# Shaping a minibinder for a bacterial C_GCAxxG_C_C family protein

How does a small helical protein hold a surface that is partly oily, partly charged and partly bare backbone? That is the problem posed by our target, a bacterial C_GCAxxG_C_C family protein. Its site mixes hydrophobic side chains such as F111 and M120 with the charges of D123 and K125 and with glycine-containing loops. Every structure and binding outcome here is computed by a predictive model, not measured.

The target sequence: MDTKCDIATKRFTEGFHCSQSVLEAFASDYGLDPVLARKIANPLAGGSGLGGECGAVTGALMVLGLHYGMAEPDDSEAFQNTFEKVGRFVEEFKARHGKLNCHELIGLNVFSEEGLKEFMEKDVKLTQCLRYVEDAVGIVEGIISRNPKPAK

The starting minibinder, 65 residues long: NLKEEKKKLIEEMRKVSREISKKIKSEEGKRKFKYLLFHYFSVALTNLELGRKSLEELRRILRAQ

Modelled complex:
Amino acid sequence: MDTKCDIATKRFTEGFHCSQSVLEAFASDYGLDPVLARKIANPLAGGSGLGGECGAVTGALMVLGLHYGMAEPDDSEAFQNTFEKVGRFVEEFKARHGKLNCHELIGLNVFSEEGLKEFMEKDVKLTQCLRYVEDAVGIVEGIISRNPKPAK
Amino acid sequence: NLKEEKKKLIEEMRKVSREISKKIKSEEGKRKFKYLLFHYFSVALTNLELGRKSLEELRRILRAQ
């Protein structure tokens, strides 16, 4: 059986983006169609096309939403629990990498000519972004395993 | 070998994309093309077969100019 990390890294290296790869790795656990998961996550690639929050981070936050998320407006306990887990994820990811934003993590702007050139020449997808995908999956998986939902 | 083939593919993709960029006049067109380039190059970095298809699409775009 492939691990969640194996699934995500395979999708990432097949040509999908970081957010798609992370979300899809967990999708079937929650009955989410993998094609739908990839479509939903696509706009979060490249830090939402702005170099903002890394797609590996936002993909993992969507996994936390699938597991813990508030589905009714009066379920304030689910809201609080979800954001406690968000805080833990952010702390753990920042402890490893210092930043959350795509362009700050990799130190370049992939939507500029110069930044895209460097992204290619230094193989940043494999030398940096793959690590962020791996770590995001491992962190969210660890959070979920240590914090099971109540049966209700 | 595969490392050298990837390097050659990336370089050819860069050449074709520069020629396309010279022909794009509108700011919206430039913005749309930058997103397309991010995707095509991201694919080519990890998937040589799909990267070669991305190069063919870039060539088709250039010929349509």

The binder meets the target mainly through its second helix, with help from the first. Each step makes two replacements in the current lead, the best design so far, and is compared with it. Replaced residues are always the binder's, and the partners they touch are the target's.

## The face around the target's M120

Step 1 makes H39->Q and L45->I in the second helix. H39 hydrogen-bonds to the target's H17, while L45 rests against F119, M120, D123 and K125. The result is a poorer predicted binder. Q39 keeps the hydrogen bond but loses the ring's packing, and I45 trades D123 for L126. Either change could be responsible.

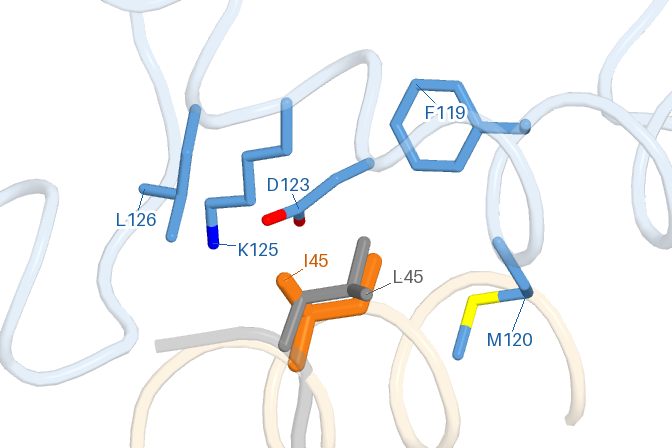
L45->I near the target's F119, M120, D123, K125 and L126, with the old side chain gray, the new one orange and target residues blue. Dashes in these pictures mark polar contacts in a single prediction; the description keeps to bonds found in a majority of the models.

Step 2 tries L45->A at that same spot, with F33->L, where the phenylalanine has no steady partner. This is a far better predicted binder and becomes the current lead. A45 touches only M120 and K125, and L33 stays clear of the target. Perhaps a small side chain lets the helix seat more comfortably, though the two effects cannot be separated.

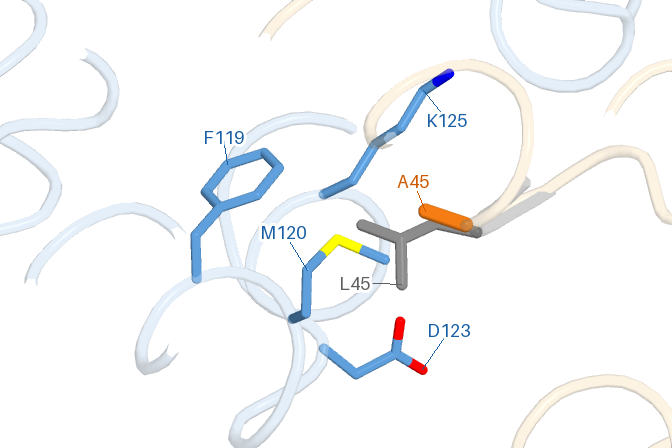
L45->A beside the target's F119, M120, D123 and K125.

Step 3 pairs A45->V, against M120 and K125, with K6->G in the first helix, where the lysine forms a salt bridge to D123. We get a far poorer predicted binder. Valine keeps alanine's partners, but the salt bridge is gone. Both newcomers also suit helices less well, which may add to the cost.

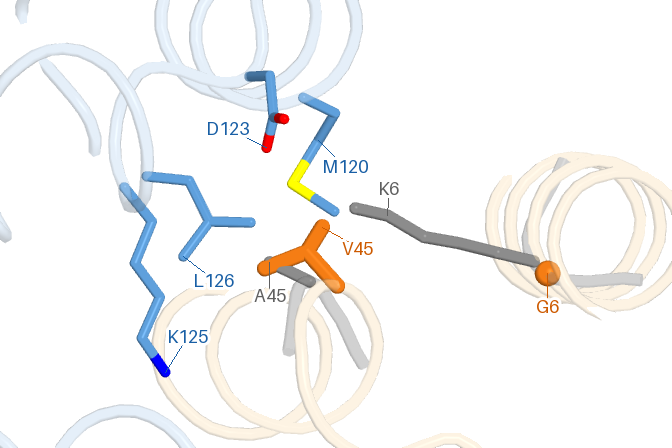
A45->V and K6->G with the target's M120, D123, K125 and L126.

Step 4 repeats A45->V, now with I10->Y; both old residues touch M120. Again the design is a far poorer predicted binder. Y10 adds a hydrogen bond to D123 and V45 reaches D123 and L126, but the binder's S42 loses its backbone hydrogen bond to K125. Valine is the common suspect, possibly because it branches so close to the backbone.

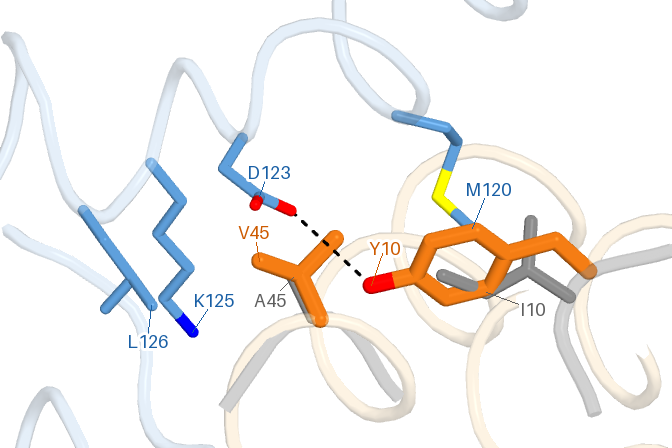
A45->V and I10->Y near the target's M120, D123, K125 and L126.

## Around the target's K117, H17 and K125

Step 5 brings R14->N and N47->D. R14, in the first helix, lies along K117; N47, in the loop after the second, hydrogen-bonds to the backbone of E14. Out comes a poorer predicted binder. N14 only grazes K117, and D47 loses its hold, plausibly because aspartate's side chain cannot donate a hydrogen bond and faces another acid.

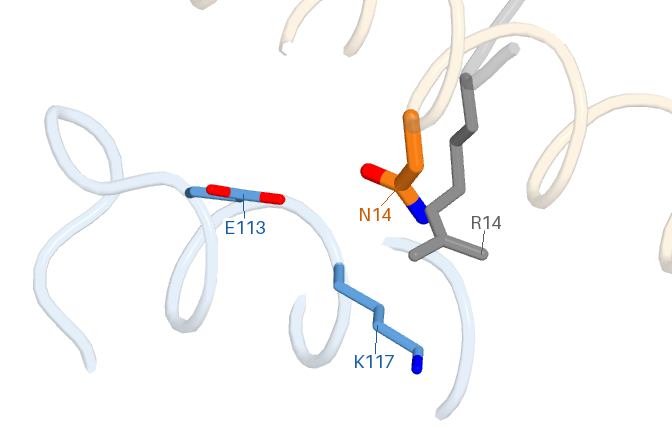
R14->N beside the target's E113 and K117.

In step 6 we have L37->Q and S42->D. L37 just brushes L116, and S42 hydrogen-bonds to K125. The variant is a poorer predicted binder, even though D42 gains a salt bridge to K125 and a hydrogen bond to H17. Q37 remains marginal. Stripping water from a charged group may cost more than those bonds repay.

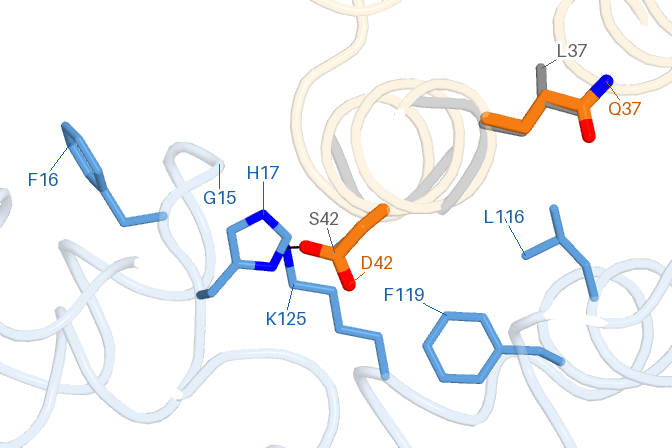
S42->D and L37->Q among the target's G15, F16, H17, L116, F119 and K125.

Step 7 introduces A45->S and T46->S. A45 meets M120 and K125, while T46 touches L126 and hydrogen-bonds to K125 and the backbone of T13. This is an essentially unchanged predicted binder, so the current lead stays. S45 retains only M120, but S46 keeps all of threonine's contacts, suggesting that the hydroxyl matters more than the methyl.

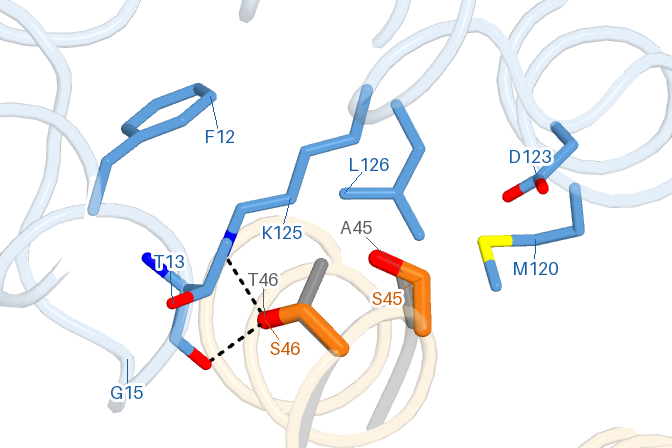
T46->S and A45->S with the target's T13, G15, M120, K125 and L126.

## The patch at the target's F111 and its surroundings

Step 8 combines R18->K with F38->H. R18, in the first helix, hardly reaches E113, whereas F38 nestles against H17, G46, V110 and F111. A poorer predicted binder results. K18 is just as peripheral, and H38 retains only V110 and F111. The smaller, more polar ring probably fills this patch less well.

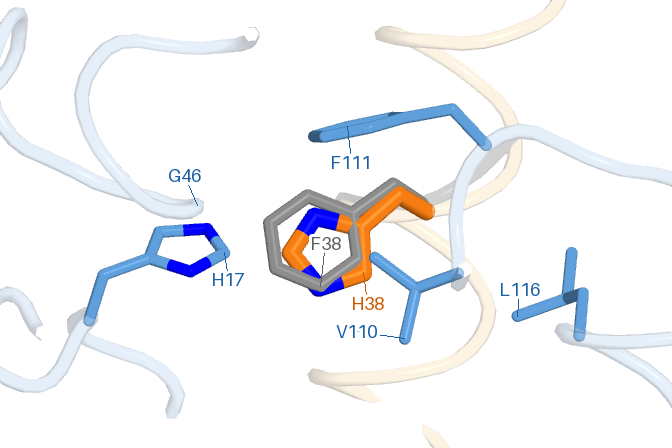
F38->H beside the target's H17, G46, V110 and F111.

Step 9 makes F38->Q in that patch and N47->Y at the link to E14. The pair gives a far poorer predicted binder. The model cannot place it reliably, so there are no contacts to read. Losing the aromatic ring is a plausible cause, but so is the bulky loop replacement.

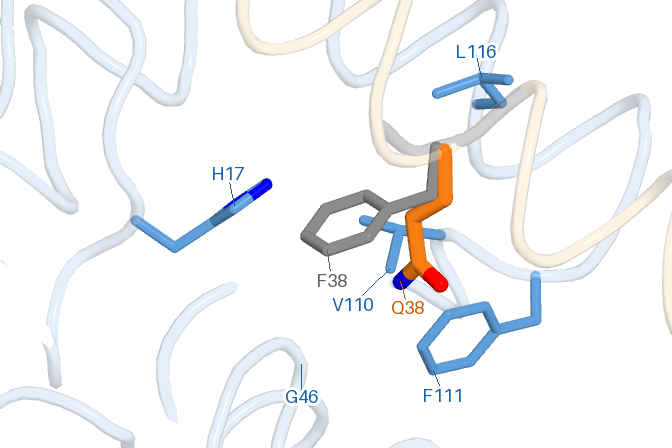
F38->Q, laid onto the earlier design's pose, near the target's H17, G46, V110 and F111.

## From the target's K117 to its glycine loops

Step 10 returns to R14->N, opposite K117, and adds V43->A, where valine covers G15. Here we have a far poorer predicted binder. N14 has no lasting contact, and A43 leaves G15 and only skims K125. Shortening both side chains likely sacrifices useful packing.

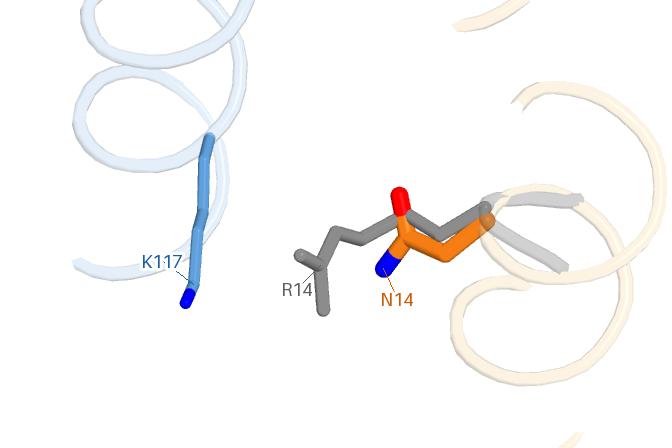
R14->N near the target's K117.

Step 11 takes R14->D, again facing K117, with T46->Q at the hydrogen bonds to T13 and K125. It yields a far poorer predicted binder. D14 makes no steady contact, despite the lysine's opposite charge. Q46 bonds instead to the backbone of F12 and F16, and the binder's V43 loses G15, so the longer side chain may disturb the local fit.

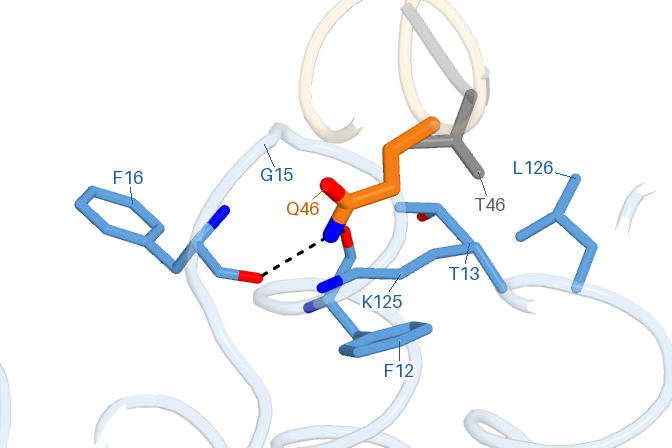
T46->Q among the target's F12, T13, G15, F16, K125 and L126.

For step 12, the replacements are Y35->D and V43->K. Y35 lies against G49 and F111 and hydrogen-bonds to the G49 backbone; V43 sits on G15. This design is a far poorer predicted binder, with no trustworthy placement. Putting charges where neutral side chains cover glycines could explain it.

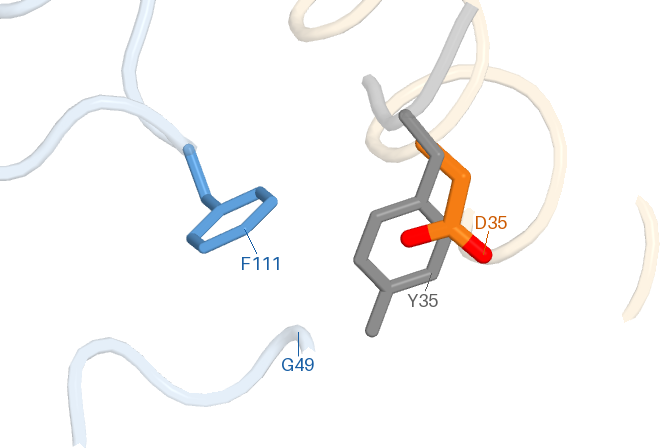
Y35->D with the target's G49 and F111.

## Between the target's D123 and T13

Step 13 applies K6->H and N47->D to the residues that hold D123 and E14, respectively. That makes a poorer predicted binder. H6, shorter and usually neutral, loses the salt bridge, and D47 only brushes T13 and E14. Both polar links probably help, though we cannot apportion the loss.

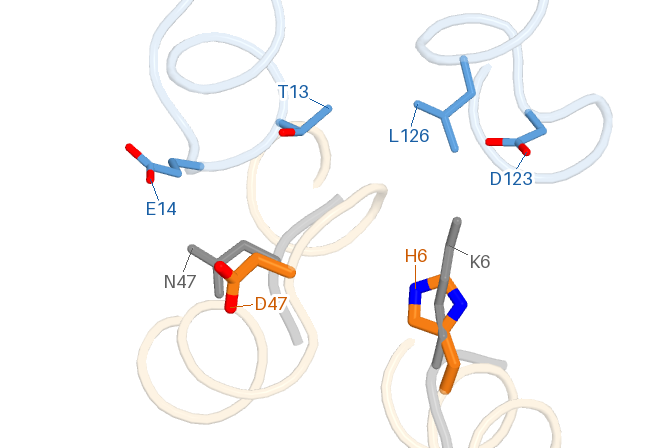
N47->D and K6->H near the target's T13, E14, D123 and L126.

Step 14 tests A45->M, against M120 and K125, with L50->F in the third helix, where leucine scarcely meets E14. The outcome is a poorer predicted binder. F50 stays marginal. M45 adds F119 and D123, but the binder's K6 and I10 lose their partners, as though the extra bulk displaces the first helix.

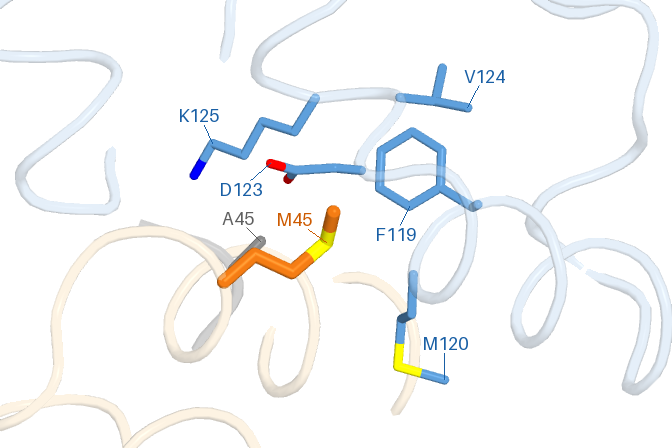
A45->M beside the target's F119, M120, D123, V124 and K125.

Step 15 makes R14->M and F41->L. R14 touches K117, and F41 leans on L116 and M120. The variant is a comparable predicted binder and is not carried forward. Both new residues keep the same partners, suggesting that position 14 can do without its charge and position 41 without a ring.

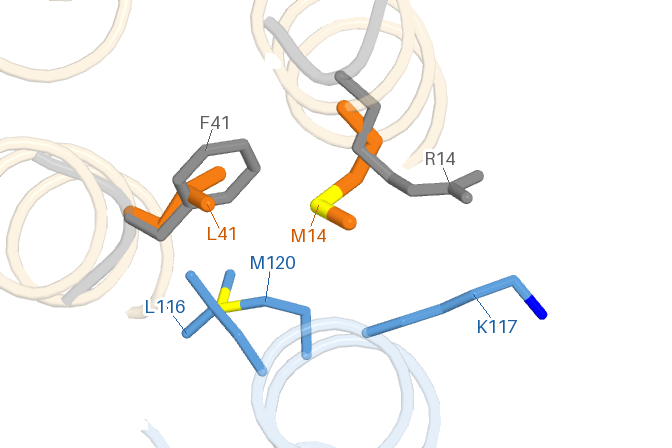
F41->L and R14->M with the target's L116, K117 and M120.

Step 16 introduces K6->R at the D123 salt bridge and T46->R beside T13, K125 and L126. We obtain a far poorer predicted binder, and its position on the target is uncertain. R6 preserves the charge, so suspicion falls on R46, a long cation in a small residue's place next to K125.

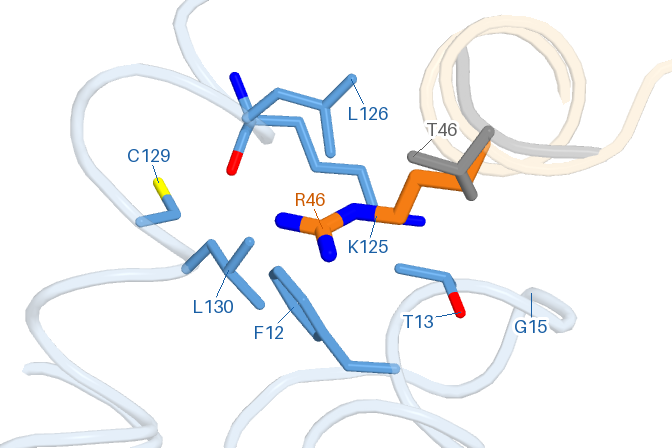
T46->R, laid onto the earlier design's pose, near the target's T13, K125, L126 and C129.

## The target's E113 to M120 helix and the neighboring loop

Step 17 pairs R14->F, opposite K117, with Y40->F, where tyrosine has no regular partner. This one is a better predicted binder and takes over as the current lead. F14 spreads across L116, K117 and M120, while F40 remains out of contact. Covering hydrophobic surface without a like charge near K117 is the likely benefit, though Y40->F may contribute.

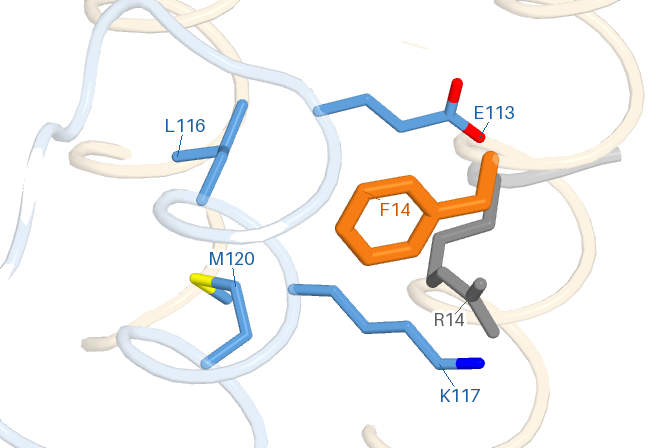
R14->F beside the target's E113, L116, K117 and M120.

Step 18 tries R18->Q and L50->D. R18 now forms a salt bridge with E113, and L50 just grazes E14. The design is a similar predicted binder, so we keep the current lead. Q18 hydrogen-bonds to E113 and D50 remains peripheral; the salt bridge appears dispensable.

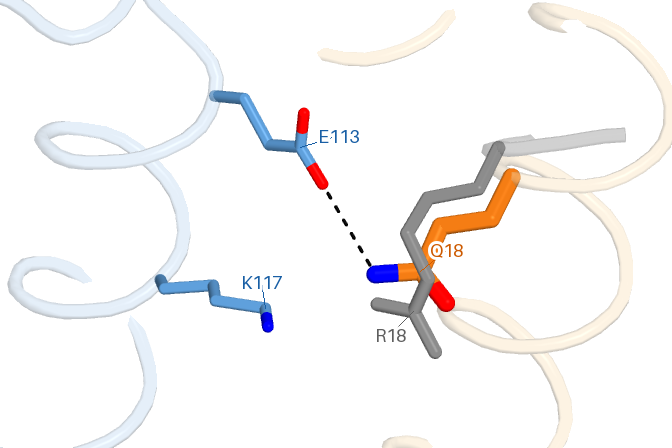
R18->Q near the target's E113 and K117.

Step 19 combines R18->N, at the E113 salt bridge, with S42->W, at the hydrogen bonds to K125. The result is a better predicted binder and the new current lead. N18 lets go of the target. W42 fits among F12, G15, F16, H17, C18, F119, K125 and C129, hydrogen-bonding to the F16 backbone and keeping its own backbone bond to K125. Filling space that serine leaves empty probably drives the gain, although the replacement is never tested alone.

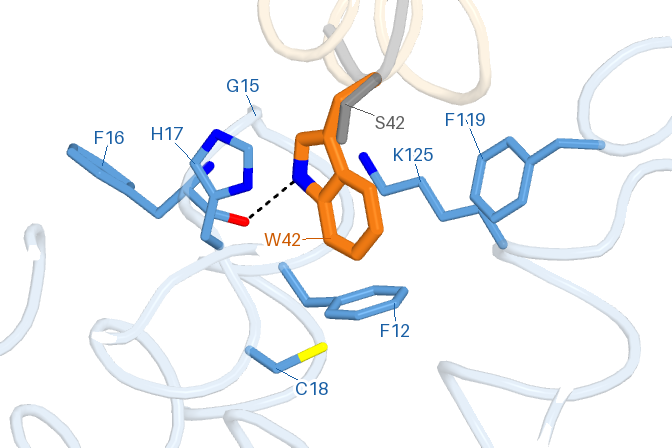
S42->W among the target's F12, G15, F16, H17, C18, F119 and K125.

## The whole interface

The design from step 19 is the best overall, carrying F33->L, L45->A, R14->F, Y40->F, R18->N and S42->W. It is a far better predicted binder than the start, with a confidently modelled interface.

Its sequence: NLKEEKKKLIEEMFKVSNEISKKIKSEEGKRKLKYLLFHFFWVAATNLELGRKSLEELRRILRAQ

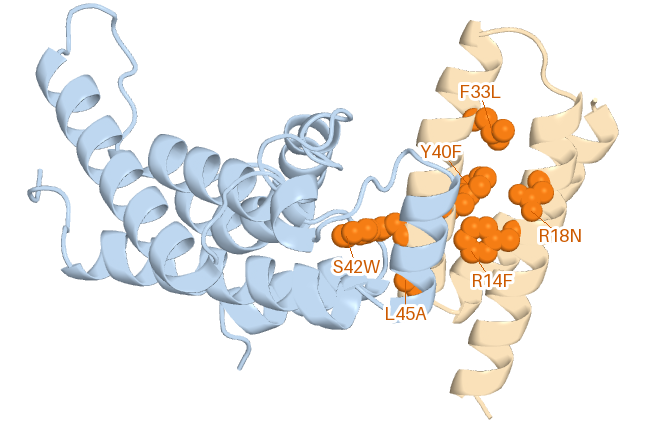
The final complex, with the target pale blue, the binder pale orange and side chains that differ from the start as orange spheres.

So what does this target want? Remembering that every replacement came with a companion, the predictions favor an aromatic core on the binder: tryptophan at 42 reaching between the target's F16 and F119, phenylalanine at 38 against V110 and F111, and tyrosine at 35 over G49. They favor hydrophobic cover for the target's L116 and M120, supplied by phenylalanine at 14, isoleucine at 10, and phenylalanine or leucine at 41.

Next to that core, they favor small residues: alanine or serine at 45, and threonine or serine at 46. At the edges, they favor keeping lysine at 6 for the target's D123 and asparagine at 47 for its E14 backbone. They disfavor branched or bulky residues at 45, long ones at 46, short polar ones at 14, polar replacements at 38, and added charges at 35, 42, 43 or 47.